# Editing a minibinder against an SCP2 domain

The target is the SCP2 sterol-binding domain-containing protein from an unclassified Aureispira.

Target sequence: MTAKEFILGFPDRINPESLEGKGDTCFHFKISGDGGGEFTAVIKGNEFSVVEGLENEAKCVITTSDKVLMAIINREQNPMTAVMFGKLKISNLNEMTKFAKPLGLM

Starting binder: GPVEVDYEVAEDDDGEVWAQIEFKIDDITIYVFAYGYKKSEIEDVLGGNIEALIKFLEKQLKEVEKEGDDEEERKYKKKLKKLIKKLKELAKQ

Predicted starting complex, target first:
């Protein structure tokens, strides 16, 4: 599974109950490498959608490579050390703490 | 002081503390991500307690030594060791 396929598949994997009470948000994903791309994930009400491209104004921007993202998802890379090593950048920690577990990133 | 610190701290829904910290001493810049720490421990580090900072960074070094040893990881470990050494020298003054 590529990082692009994983990100575009978020709406099919998210438990809608995990989004309750967290409010509206928008993430940008900037994923380098051949399996990556740029994506916008929007939570509005209890609906979750993902599109290719950078649309809307994001509250949080996640920047990494396709390989690092999939290594984190597959539990092969510790996300905390990925940040330390500069392999993962999180622009808004408060927003990330709300959605990291629903998104499967922690 | 000799250590410049820029940081973001957050608490998740489970009550666990997350922190992204940038430390800068001379020409050394290092990024640390802390998870599962008590809020008071992070506050001591950010408040300039040099002994708390040394202990915190030594714990981070142990965590990163569990990882692989690619070029980026090796450079990070070397920077972190240099930083700890400089802080220990400062603590003697």
């Amino acid at each position: 599974m590529t990082a692009k396929e994983f990100i575009l598949g978020f709406p099919d994997r998210i438990n809608p109950e995990s989004l309750e009470g967290k409010g509206d948000t928008c993430f940008h994903f900037k994923i380098s490498g051949d399996g990556g791309g740029e994506f916008t994930a929007v939570i509005k009400g209890n609906e979750f959608s993902v599109v290719e491209g950078l649309e809307n104004e994001a509250k949080c921007v996640i920047t990494t490579s396709d390989k690092v993202l999939m290594a984190i998802i597959n539990r092969e890379q510790n996300p905390m050390t990925a940040v330390m090593f500069g392999k993962l950048k999180i622009s808004n920690l408060n927003e990330m703490t709300k959605f990291a577990k629903p998104l499967g990133l922690m | 002081g000799p250590v410049e610190v820029d940081y973001e701290v957050a608490e998740d829904d489970d009550g666990e503390v997350w922190a992204q910290i940038e430390f800068k001493i001379d020409d050394i810049t290092i990024y640390v991500f802390a998870y599962g720490y008590k809020k008071s421990e992070i506050e001591d580090v950010l408040g300039g307690n040099i002994e708390a900072l040394i202990k915190f960074l030594e714990k981070q070094l142990k965590e990163v030594e569990k990882e692989g040893d690619d070029e980026e990881e090796r450079k990070y470990k070397k920077k972190l060791k240099k930083l700890i050494k400089k802080l220990k020298e400062l603590a003697k003054q």

Every structure and binding verdict here comes from computation, not experiment.

## 1. Positions 67 and 73

The starting binder, our first template, receives two edits: glutamate 67 to serine and glutamate 73 to phenylalanine. Glu67, in a loop, lies against the target's Thr81 and Phe85, while Glu73, in helix 3, touches Phe85 and forms a salt bridge with Lys87.

Modeling suggests that the binder loses affinity, so the template stays. Phe73 reaches target Thr81 and Phe85, but Ser67 makes no lasting contact and the salt bridges to target Lys87 disappear. Lost charge pairing or packing may be responsible, though neither edit is tested alone.

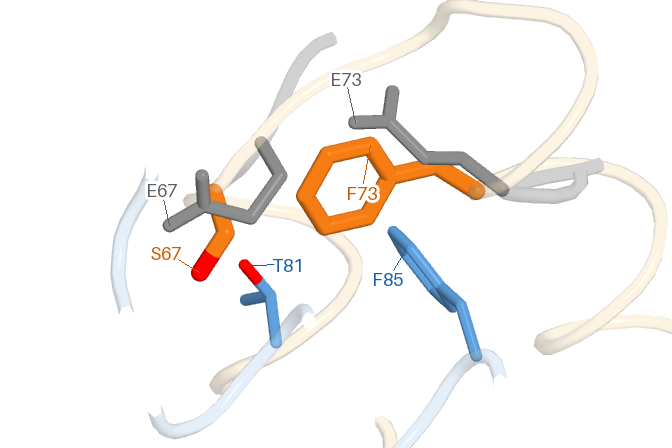
Glutamate 67 to serine and glutamate 73 to phenylalanine, with the old binder overlaid on the new pose, old side chains gray, new ones orange, and target Thr81 and Phe85 blue. In every panel, a dashed line is a polar contact in that particular model; a bond that most other predictions lack is treated as absent in the text.

## 2. Position 18

The edit is tryptophan 18 to methionine, in strand 2. The tryptophan rests against target Leu93, Thr97, Ala100 and Met106.

Compared with the template, this design is predicted to bind better, and it becomes the new template. Met18 trades target Ala100 for Met96, and the binder's Phe33 and Tyr35 find additional partners. A flexible, nonpolar chain probably fits this largely greasy patch better than a rigid double ring.

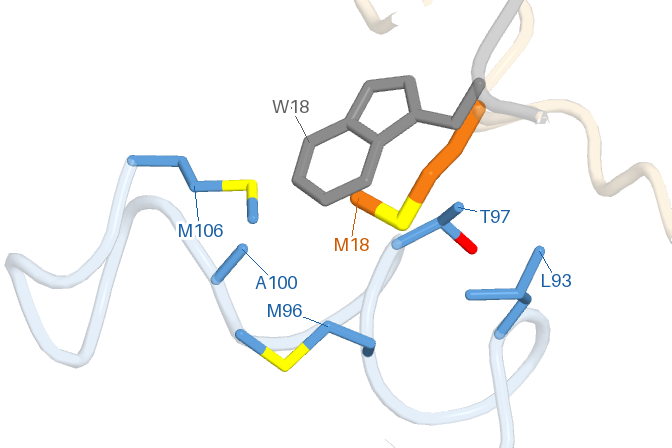
Tryptophan 18 to methionine, beside target Leu93, Met96, Thr97, Ala100 and Met106.

## 3. Position 35

Changing tyrosine 35 to phenylalanine removes a hydroxyl from strand 3. The tyrosine contacts target Met80, Lys101 and Met106.

According to the model, the edit likely diminishes binding greatly, and it is dropped. Of those target partners, Phe35 keeps only Met80. The hydroxyl may help hold the ring near the lysine.

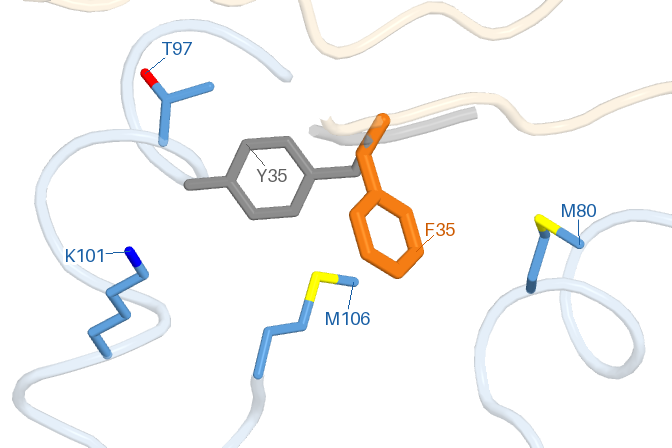
Tyrosine 35 to phenylalanine, with target Met80, Thr97, Lys101 and Met106.

## 4. Position 18

This design changes methionine 18 to histidine. The methionine nestles among target Leu93, Met96, Thr97 and Met106.

Modeling suggests a large loss of affinity, so Met18 stays. His18 only grazes target Leu93 and Thr97. A short, polar ring probably cannot fill the nonpolar space that methionine and tryptophan both reach.

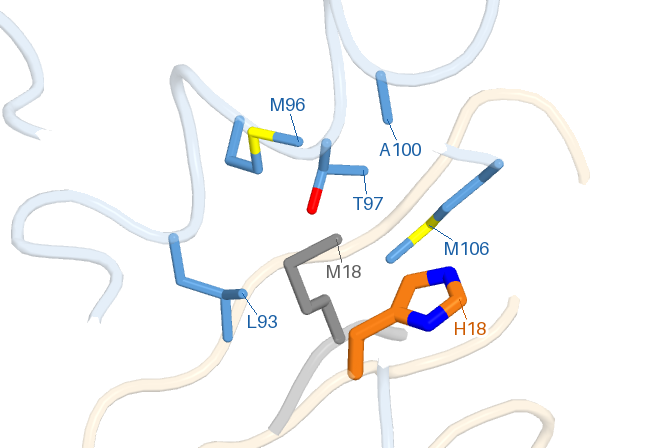
Methionine 18 to histidine, near target Leu93, Met96, Thr97 and Met106.

## 5. Position 63

In helix 2, the edit is glutamate 63 to leucine. The glutamate just brushes target Asn78 and Thr81.

Set against the template, the design has better predicted binding, and Leu63 is carried forward. The leucine touches the same residues just as lightly, so the contacts do not explain the gain.

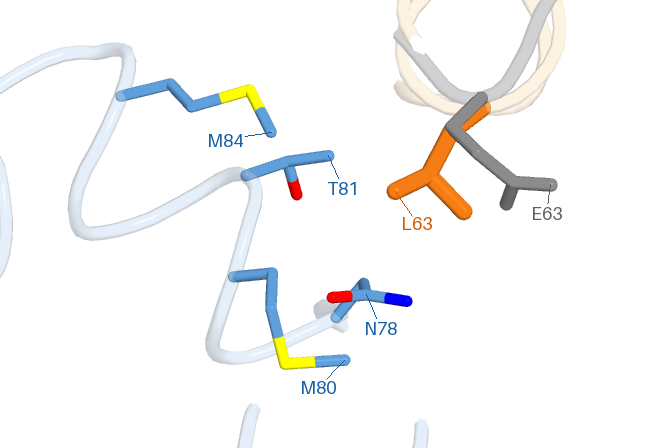
Glutamate 63 to leucine, with target Asn78, Met80, Thr81 and Met84.

## 6. Position 35

Tyrosine 35 to phenylalanine is now tried with Leu63 present. Here the tyrosine leans on target Lys101 and Met106.

The model indicates that binding likely weakens sharply, and the template stands. Phe35 meets target Pro79, Met80 and Met106 but leaves Lys101, while binder Asp13 and Glu16 lose their salt bridges. Again, the hydroxyl seems to matter near the lysine.

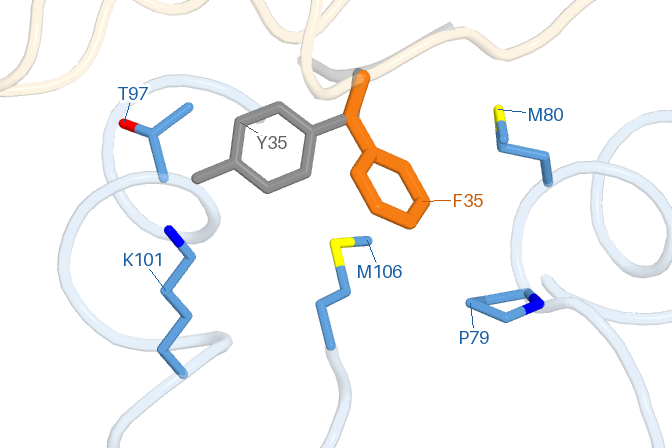
Tyrosine 35 to phenylalanine, beside target Pro79, Met80, Lys101 and Met106.

## 7. Positions 33 and 35

Phenylalanine 33 to tyrosine and tyrosine 35 to phenylalanine together move a hydroxyl along strand 3. Phe33 touches target Met80, Val83, Ile90, Leu93 and Met106, and Tyr35 touches target Lys101 and Met106.

Modeling suggests that affinity falls steeply, and neither edit is kept. Tyr33 gains target Met84 but loses Ile90 and Met106, while Phe35 holds only target Met80. Because Phe35 alone already fares so poorly, the effect of Tyr33 remains uncertain.

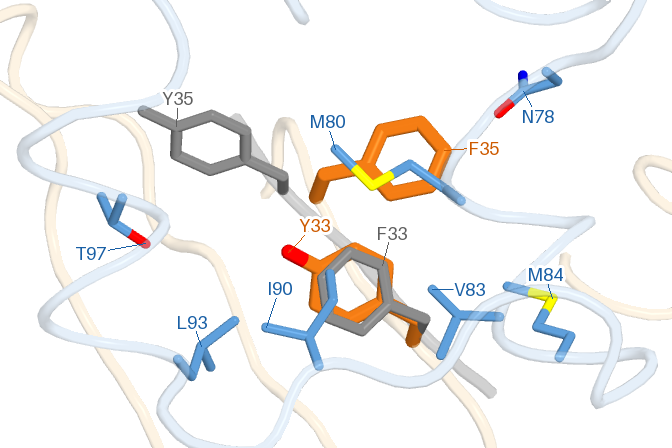
Phenylalanine 33 to tyrosine and tyrosine 35 to phenylalanine, with target Met80, Val83, Met84, Ile90 and Leu93.

## 8. Position 12

Aspartate 12 to glutamate lengthens an acidic side chain in strand 1. The aspartate touches target Thr97 and pairs with Lys101.

Binding is computed to be far worse than the template's, so Asp12 remains. Glu12 keeps target Thr97 but loses Lys101, as do the binder's Glu16 and Tyr35. Since the charge is unchanged, the extra carbon probably misplaces the carboxylate.

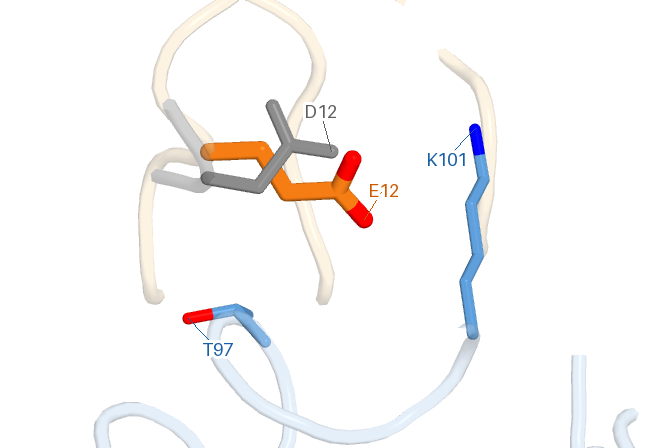
Aspartate 12 to glutamate, near target Thr97 and Lys101.

## 9. Positions 8 and 16

This design combines glutamate 8 to valine with glutamate 16 to tyrosine. Glu8, in strand 1, contacts target Leu93, and Glu16, in strand 2, forms a salt bridge with target Lys101.

By the model's account, the pair likely has little effect on binding, and the template is unchanged. Val8 still meets target Leu93, while Tyr16 finds no stable partner. The Glu16 salt bridge appears dispensable, at least in this combination.

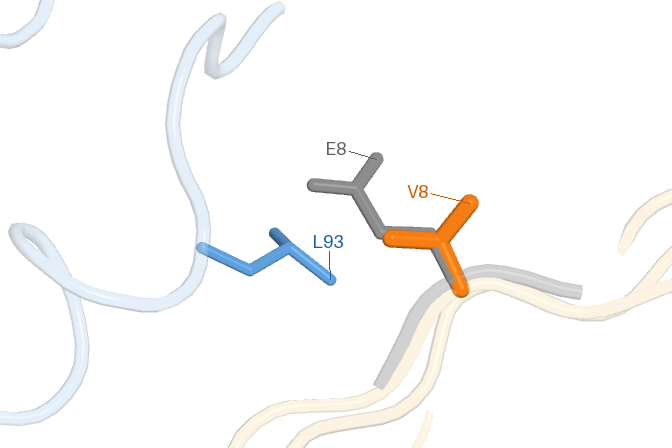
Glutamate 8 to valine, beside target Leu93.

## 10. Positions 8 and 11

Strand 1 takes two edits, glutamate 8 to glutamine and glutamate 11 to aspartate. Glu8 rests on target Leu93, and Glu11 skims target Thr97.

Modeling points to much lower affinity, and both are discarded. Gln8 hydrogen-bonds to the target backbone at Ser91 and Leu93, and Asp11 grazes target Asn94. Meanwhile, Glu16 loses target Lys101 and Tyr35 loses target Met106. The new bonds may come at the expense of fit elsewhere, but the two edits' effects cannot be separated.

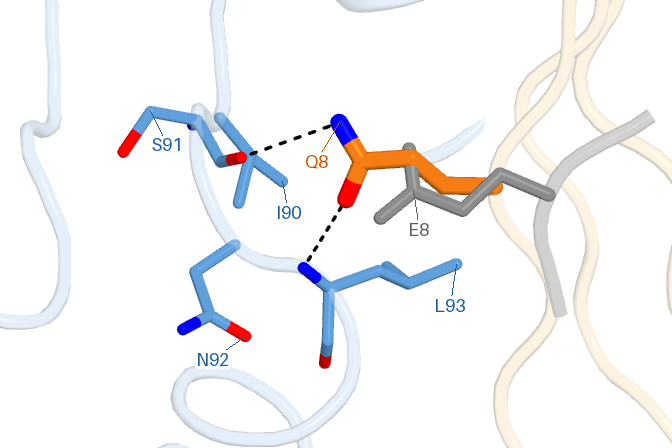
Glutamate 8 to glutamine, with target Ile90, Ser91, Asn92 and Leu93.

## 11. Position 10

The edit is alanine 10 to isoleucine, in strand 1. The alanine sits against target Leu93 and Asn94.

Against the template, predicted binding is far worse, so Ala10 stays. Ile10 keeps both partners and adds target Thr97. The contacts do not explain the loss, although a bulky, branched side chain might crowd this spot.

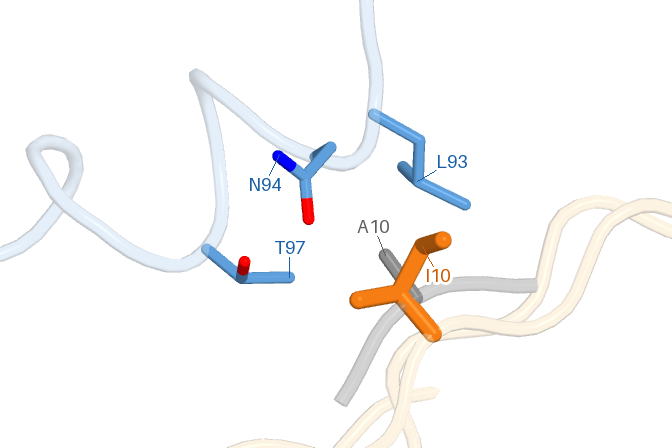
Alanine 10 to isoleucine, near target Leu93, Asn94 and Thr97.

## 12. Position 72

Helix 3 receives glutamate 72 to phenylalanine. The glutamate makes only glancing contact with target Phe85 and Lys87.

The model says binding likely stays about the same, and the edit is not adopted. Phe72 settles against target Phe85, but Met18 loses target Met106 and Val64 loses target Thr81. These changes may cancel out.

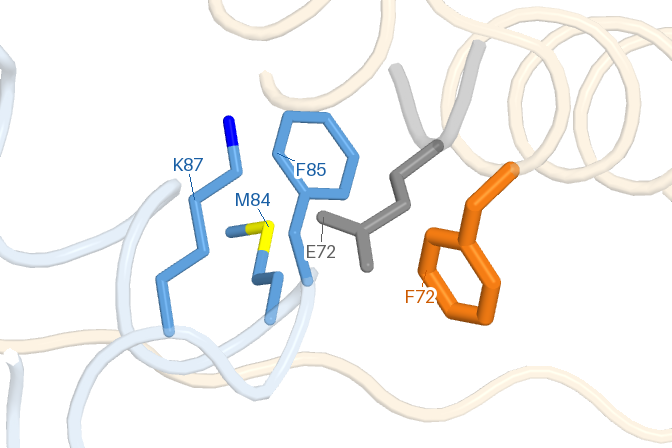
Glutamate 72 to phenylalanine, with target Met84, Phe85 and Lys87.

## 13. Positions 20 and 30

The edits are glutamine 20 to asparagine, in strand 2, and isoleucine 30 to leucine, in strand 3. Gln20 lightly touches target Val83, Ile90 and Leu93, while Ile30 has no consistent target contact.

Modeling suggests that the binder gains affinity, and both edits enter the template. Asn20 only brushes target Leu93, and Leu30 has no regular partner. Elsewhere, Val32 gains target Met84 and Glu67 hydrogen-bonds to target Gln77, though Met18 loses target Met106. The benefit may be an indirect change in seating, and neither edit can claim it alone.

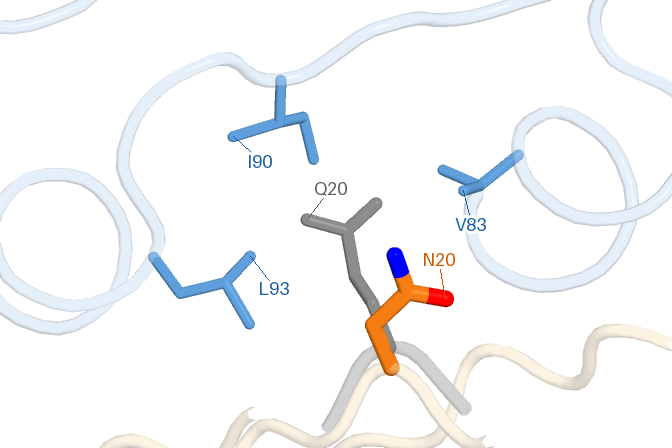
Glutamine 20 to asparagine, beside target Val83, Ile90 and Leu93.

## 14. Position 76

This design changes tyrosine 76 to serine, in helix 3. The tyrosine lies against target Met84 and Phe85.

Its computed binding is much worse than the template's, so Tyr76 is retained. Ser76 touches both residues and hydrogen-bonds to the backbone of Met84, but binder Asp12 and Tyr35 lose target Lys101. The large ring probably supports the wider interface in a way serine cannot.

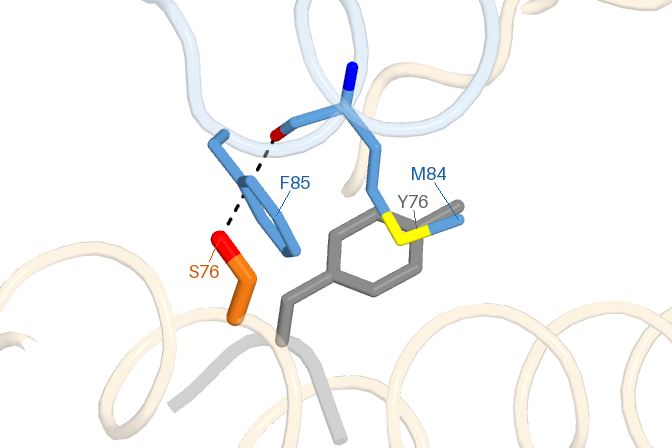
Tyrosine 76 to serine, near target Met84 and Phe85.

## 15. Position 70

The edit is aspartate 70 to proline, in a loop. The aspartate forms a salt bridge with target Lys87.

From what the model says, binding is likely little affected, and the template stays. Pro70 makes no lasting target contact, and binder Val32, Phe33 and Val64 shed some packing. This salt bridge seems nonessential, perhaps because binder Glu73 pairs with the same lysine.

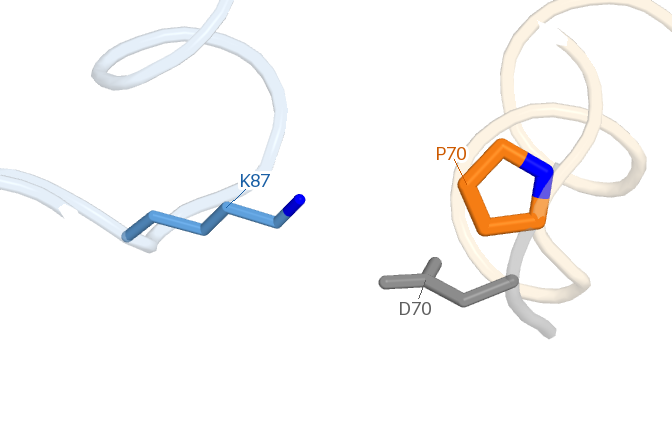
Aspartate 70 to proline, beside target Lys87.

## 16. Position 8

Glutamate 8 to valine is tried alone. The glutamate contacts target Leu93.

Modeling suggests that the binder retains its affinity, and the template keeps Glu8. Val8 touches the same leucine, so this contact probably depends on side-chain carbons more than on charge.

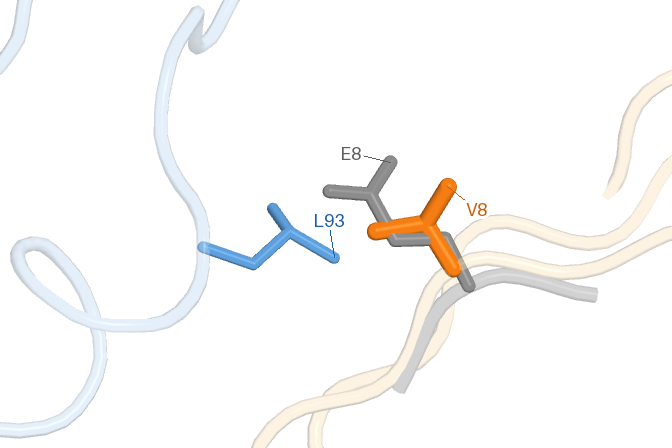
Glutamate 8 to valine, with target Leu93.

## What the predictions favor

The best overall is design 13, predicted to bind far better than the start, with a confidently modeled interface. It carries tryptophan 18 to methionine, glutamine 20 to asparagine, isoleucine 30 to leucine and glutamate 63 to leucine.

Final binder: GPVEVDYEVAEDDDGEVMANIEFKIDDITLYVFAYGYKKSEIEDVLGGNIEALIKFLEKQLKLVEKEGDDEEERKYKKKLKKLIKKLKELAKQ

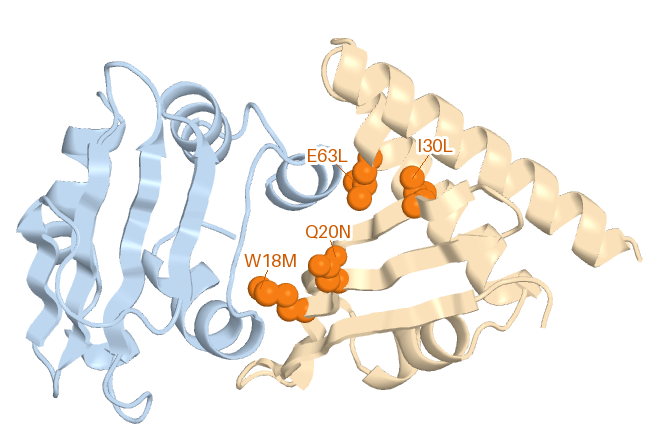
The final complex, with the target pale blue, the binder pale orange and side chains that differ from the start as orange spheres.

The predictions favor covering the target's nonpolar surface with flexible Met18 against Leu93 and Met96, aromatic Phe33 against Met80, Val83 and Ile90, and large Tyr76 against Met84 and Phe85. Around target Lys101, they favor the binder's short, acidic Asp12 and hydroxyl-bearing Tyr35. They also favor keeping binder Glu67 and Glu73 together near target Thr81, Phe85 and Lys87. Binder Leu63 and the Asn20 and Leu30 pair help despite little direct contact.

Binder positions 8, 16, 70 and 72 tolerate some change. The predictions argue against bulk at 10, a longer acid at 12, a small polar ring at 18, loss of the hydroxyl at 35 and a small side chain at 76. Extra hydrogen bonds to the target backbone often accompany weaker predicted binding, so the modeling favors preserving the nonpolar fit and the grouping around target Lys101 over adding such bonds.